# Substitutions in a nanobody directed at PTS fructose transporter subunit IIA

The target is PTS fructose transporter subunit IIA from Coriobacteriales.

Target sequence: MRYLVMVSHGTLAPGLHSVLKMLGNDAPNILSTSLVDGMGADEYVENVKAMLAPVTADDEVVLLGDILGGSPLTNAMNTLAEKGLLAHTIAFGGMNLPMAMTAMMGLATMDLDSLRQMMLQEGKNGMSELVVPTDDADDEDDDI

Starting nanobody, numbered sequentially along the chain: EVQLVESGGGLVQAGGSLRLSCVASGITDGLKIMAWYRQPPGNERDWVATIGIEMTLYADSVKGRFTVSRDNAKNTLYLQMNSLEPEDTATYYCWDQKYDIWGQGTLVTVSS

Backbone model:
Amino acid sequence: MRYLVMVSHGTLAPGLHSVLKMLGNDAPNILSTSLVDGMGADEYVENVKAMLAPVTADDEVVLLGDILGGSPLTNAMNTLAEKGLLAHTIAFGGMNLPMAMTAMMGLATMDLDSLRQMMLQEGKNGMSELVVPTDDADDEDDDI
Amino acid sequence: EVQLVESGGGLVQAGGSLRLSCVASGITDGLKIMAWYRQPPGNERDWVATIGIEMTLYADSVKGRFTVSRDNAKNTLYLQMNSLEPEDTATYYCWDQKYDIWGQGTLVTVSS
């Protein structure tokens, strides 16, 4: 089975997870946890271990974190390594909703190399400035 | 019970167009994440496109030529295929992610 796992400082990961439930389904293989304000690293790691309890060495993991190199992502990777899952995991920092949506939409059906590429493409493409087209005002000719 | 039924397959000349339909029955909470796959003769089933609520993903081989859409009022998924090539010859299947179910498939043959 392949899992989507989201981790973050604060409530960013549960927030993204809530949108995935709204736009998809409440799937048991989509998981999230947080290092919240006031939580120590040992408690966070225990929460990660509890969340990953159903994940076995034969499974695959798509791991998203808020900050590449941040402690939520690093400690989740260490926990996956202890479970023998490092070779079956692709991991990302800088997660956003387009990236997480792409992961959910391709989770069951895309090979990991294709999914990796598409997650990065859609995540980056989703970071775009909204530009109001200047030629939508057909009634307003600016000859000056 | 959830069922998917594809239709619209047939014989078309290279460069032509075809529209496939996938009618979903037994889904009461609306269509969310659905996909098109194809199985060329004698080959494995290949991913074609996936449609979500706000996003659509395409395989590189069909980008710019194929368009997925849906009509939620009819619980129907569509695949518009333009600029068809002989390599697009396959049985086309729809799939629903939530229910993990497949349709029976519809055959598309693109002649040179």

All structures and binding outcomes described here are computational predictions, and none has been measured.

## CDR1 and CDR2 around target M105 and L23

The first step makes the substitution T50->V in the binder's CDR2, where threonine rests against target M105. For binding to the target, the change is predicted to be beneficial. Valine keeps that contact and also reaches target T109. Exchanging a hydroxyl for a methyl group probably suits this largely nonpolar helical surface. The variant becomes the reference, the best design so far, on which further substitutions are made.

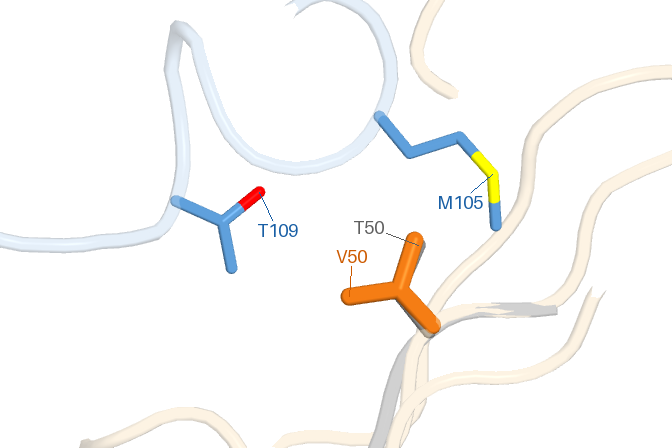
T50->V beside target M105 and T109, with the old side chain in gray, the new one in orange and target residues in blue. Here and below, any dashes link polar atoms that lie close in one sampled model; a bond that most other predictions lack is treated as absent in the text.

In K32->N + I53->Y, the original CDR1 lysine hydrogen-bonds to the backbone of target M22 and G24, and the CDR2 isoleucine lies against target L23. Modeling suggests that the binder loses much of its affinity. Tyrosine still meets L23, but asparagine finds no stable partner, and the links from binder V50 to target T109 and from binder Q97 to the target M104 backbone disappear. Asparagine may be too short or tyrosine too bulky.

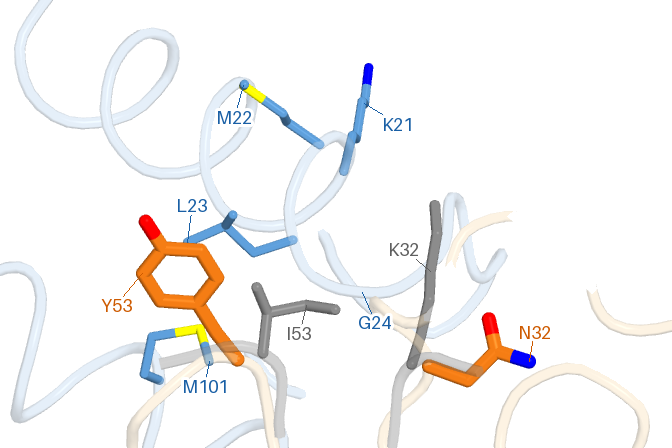
K32->N + I53->Y with target K21 through G24 and M101.

E54->D shortens a CDR2 side chain that has no lasting contact with the target. The variant is expected to bind about as before. Aspartate is equally unengaged and carries the same charge, which likely explains the result. The reference keeps E54.

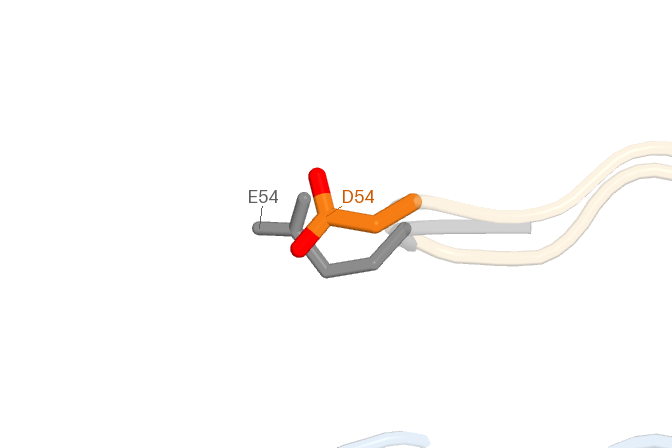
E54->D, with no target residue near enough to be drawn.

I33->K replaces a CDR1 isoleucine that sits against target M104 and M105. The substitution is predicted to be strongly detrimental. No bound arrangement can be modeled reliably, so the lysine's contacts are unknown. A charge is plausibly costly beside these methionines, and I33 stays.

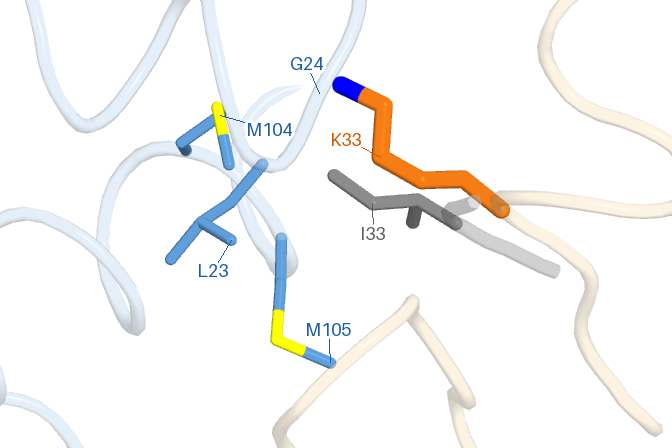
I33->K with target L23, G24, M104 and M105.

I51->T alters a CDR2 residue that only grazes target M105. In the model, the binder retains its affinity. Threonine makes the same marginal contact, suggesting that this side chain contributes little directly. The reference is unchanged.

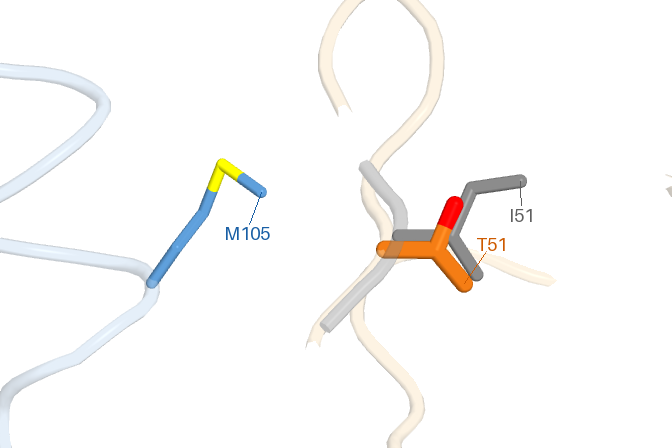
I51->T beside target M105.

I53->L + Q97->G changes both the isoleucine against target L23 and the CDR3 glutamine that hydrogen-bonds to the target M104 backbone. With the pair in place, computed binding is about the same. Leucine preserves the L23 contact, which binder E54 now shares, while glycine merely brushes target N25. Either the glutamine's bond is dispensable or the added packing offsets its loss. Neither substitution is kept.

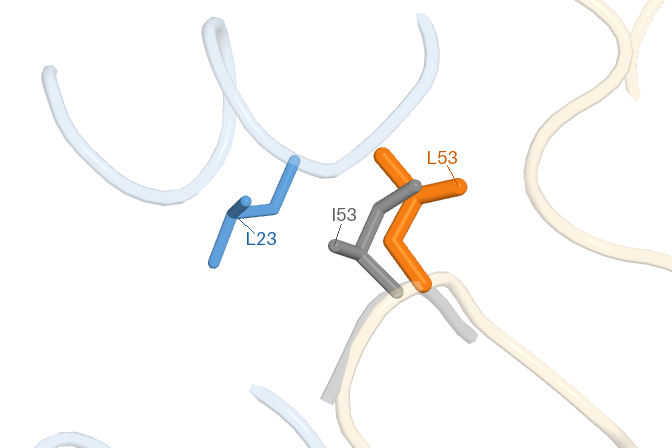
I53->L beside target L23.

M34->A + T56->S trims a CDR1 methionine with no persistent target contact and a CDR2 threonine at the fringe of target M105. The predicted effect on binding is beneficial. Alanine and serine engage the target no more than their predecessors, but binder Q97 gains a hydrogen bond to target N25. The smaller side chains may let the loops settle differently, although neither can be credited alone. Both enter the reference.

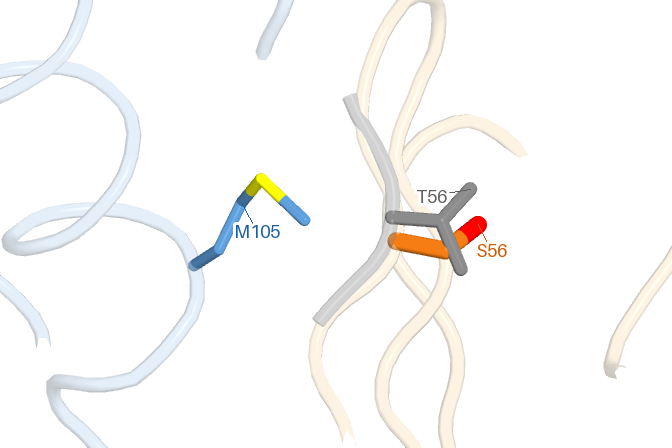
T56->S beside target M105.

## The target's G24–N25 loop and the nearby helices

I53->T + K98->L replaces the isoleucine on target L23 and a CDR3 lysine that leans on target N25. Modeling indicates a loss of affinity. Both new residues keep those contacts, and threonine adds a hydrogen bond to the L23 backbone, but binder Q97 loses its bonds to target N25 and M104. The new bond apparently fails to repay that loss or the reduced hydrophobicity at position 53. The pair is set aside.

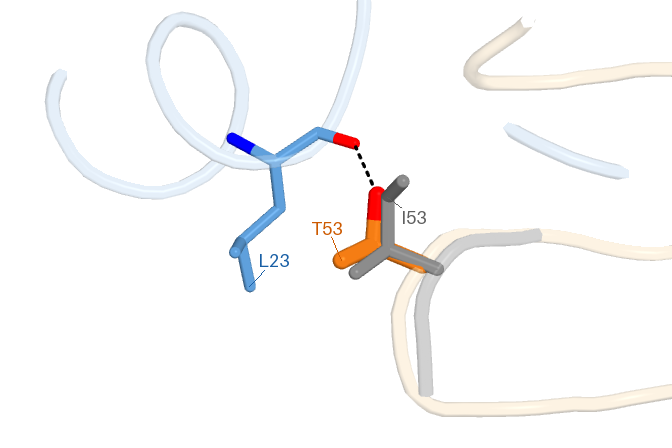
I53->T beside target L23.

M55->R concerns a CDR2 methionine lying across target M101, M105 and E122. With arginine here, the binder is expected to hold the target more loosely. Arginine forms a salt bridge with E122 and still touches M105, but it gives up M101, and binder L57 parts from target T102. Nonpolar packing seems to be worth more here than an ion pair, whose partners must shed water to meet. The reference retains M55.

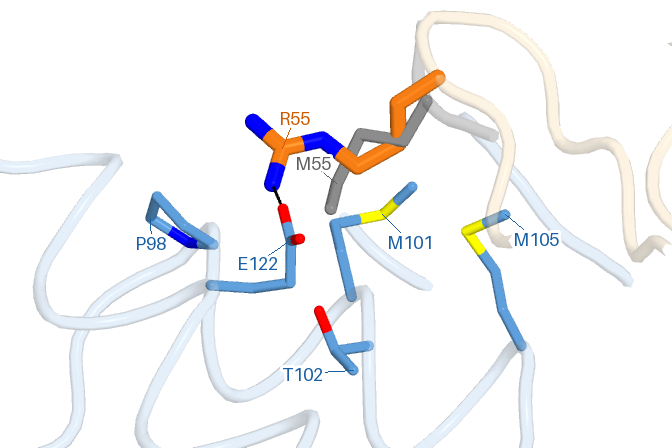
M55->R with target P98, M101, T102, M105 and E122.

I33->A + K98->Q exchanges the isoleucine on target M104 and M105 along with the lysine on target N25. The combination is predicted to be severely detrimental and is not kept. The modeled complex is too uncertain for contacts to be assigned. Because I33->K alone behaves similarly, loss of the isoleucine's nonpolar bulk is the likelier cause, though K98->Q may contribute.

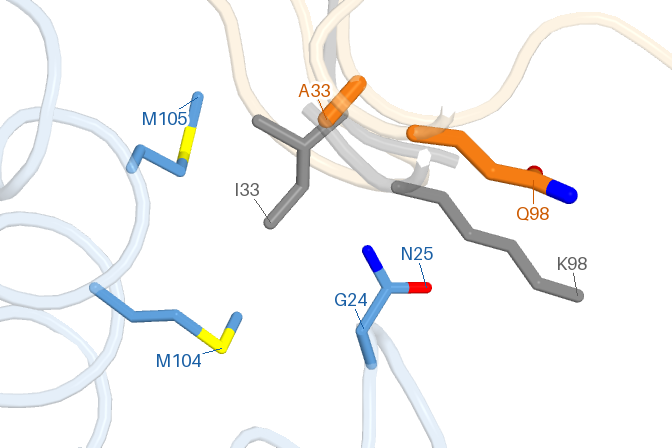
I33->A + K98->Q with target G24, N25, M104 and M105.

K32->V + K98->E removes the lysine bonded to the backbone of target M22 and G24 and the lysine beside target N25. The calculations suggest that the binder loses affinity. Valine touches G24 and N25 without hydrogen bonding, glutamate stays against N25, and binder Q97 again loses its bonds to target N25 and M104. The missing bonds or the shift toward negative charge could be responsible. Both lysines remain in the reference.

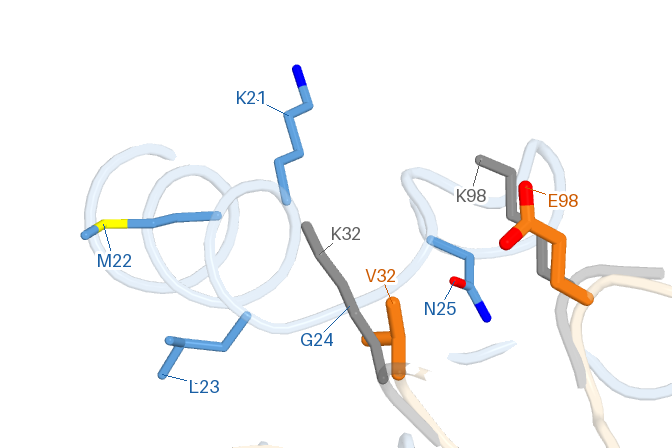
K32->V + K98->E along target K21 through N25.

K32->W + I53->V again changes the lysine at target M22 and G24, together with the isoleucine on target L23. This variant is predicted to bind far more loosely and is discarded. Tryptophan spreads over target M22, L23 and G24, and valine keeps L23. In CDR3, however, Q97 loses its hydrogen bonds and K98 leaves target N25. The large ring may displace the neighboring binder loop, although its effect is not separated from that of valine.

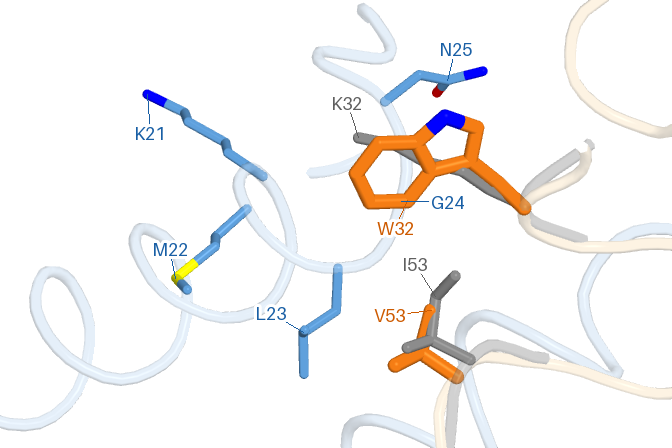
K32->W + I53->V along target K21 through N25.

I51->W + Q97->E enlarges the residue that skims target M105 and replaces the glutamine bonded to target N25 and the M104 backbone. For binding, the pair is computed to be beneficial. Tryptophan still hardly meets M105, glutamate keeps only the bond to N25, and binder K32 loses its hydrogen bonds to the target backbone. These contacts do not explain the gain, but they suggest that the lost bonds are not essential. Both substitutions join the reference.

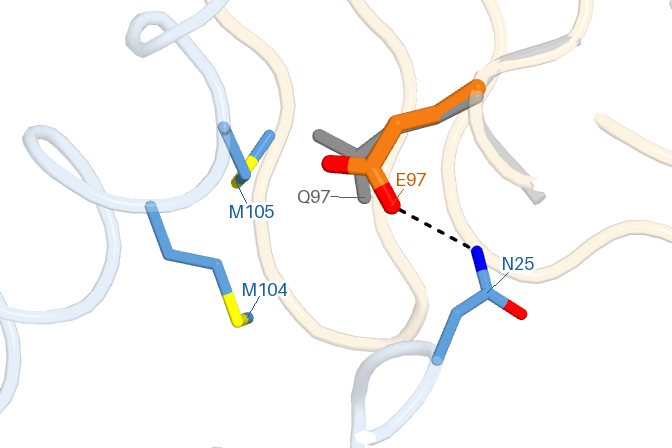
Q97->E with target N25, M104 and M105.

## CDR2 near target T102 and M118

L57->G removes a CDR2 side chain nestled among target T102, M105, M110, M118 and E122. Modeling points to a large loss of affinity. Glycine retains only a faint contact with M118. Binder I33 also separates from target M105, and binder V50 from target T109, although binder K32 regains its bond to target G24. Leucine probably both fills this site and steadies the surrounding interface, and it is retained.

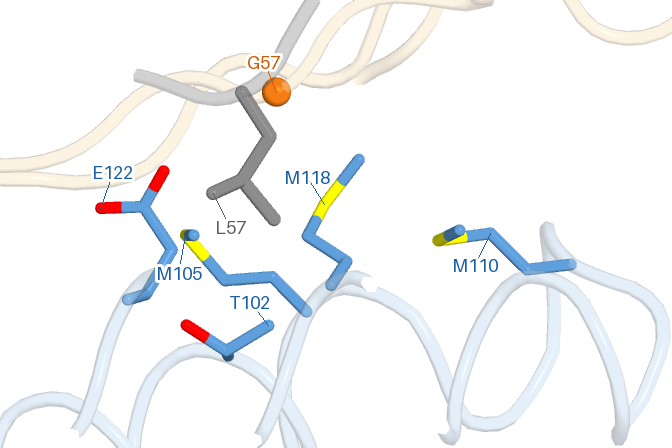
L57->G with target T102, M105, M110, M118 and E122.

L57->Y places an aromatic ring where leucine meets that same methionine-rich patch. With tyrosine, the binder is expected to bind much more weakly. The ring keeps the leucine's partners, and the residue adds a hydrogen bond to target T102, but binder I53 loses target L23 and binder M55 loses target M105 and E122. The larger side chain may prop CDR2 away from the surface. Taken with the glycine result, this suggests a site sensitive to size, and the reference keeps L57.

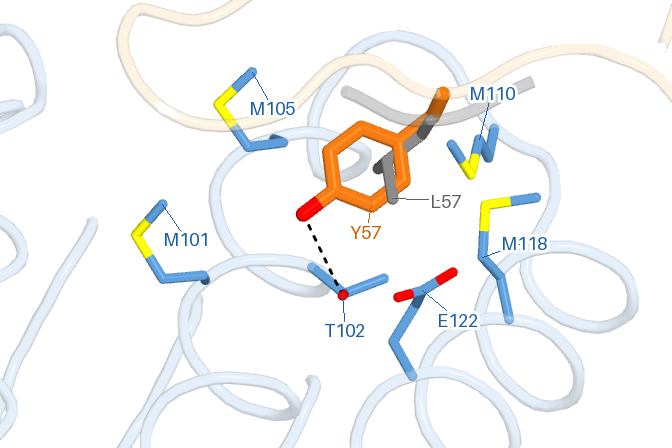
L57->Y with target M101, T102, M105, M110, M118 and E122.

## The interface as a whole

The best design overall carries M34->A + T50->V + I51->W + T56->S + Q97->E. It is predicted to bind far better than the starting nanobody, and its interface is modeled with confidence.

Final sequence: EVQLVESGGGLVQAGGSLRLSCVASGITDGLKIAAWYRQPPGNERDWVAVWGIEMSLYADSVKGRFTVSRDNAKNTLYLQMNSLEPEDTATYYCWDEKYDIWGQGTLVTVSS

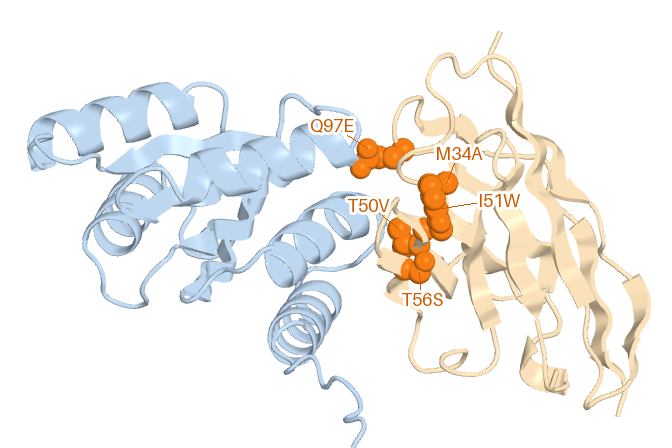
The final complex, with the target in pale blue, the binder in pale orange and side chains that differ from the start as orange spheres.

The predictions favor a binder that covers the target's methionine-rich helices with medium-sized nonpolar side chains. Binder I33, V50, M55 and L57 converge on target M105, and each preference is supported by a substitution made alone. Binder Y37, W47 and W95 add aromatic contacts around target A108 to M110, although their importance is untested.

Around the target's loop, the evidence comes from paired substitutions and is less certain. It favors isoleucine or leucine at binder position 53 against target L23, lysines at binder positions 32 and 98, and a hydrogen-bonding partner for target N25 at position 97. Binder positions 34, 51, 54 and 56 have little direct contact and accept the changes tried.

The models argue against lysine and probably alanine at position 33, arginine at 55, and either glycine or a residue as large as tyrosine at 57. They also disfavor gaining a hydrogen bond or salt bridge at the expense of the surrounding nonpolar packing.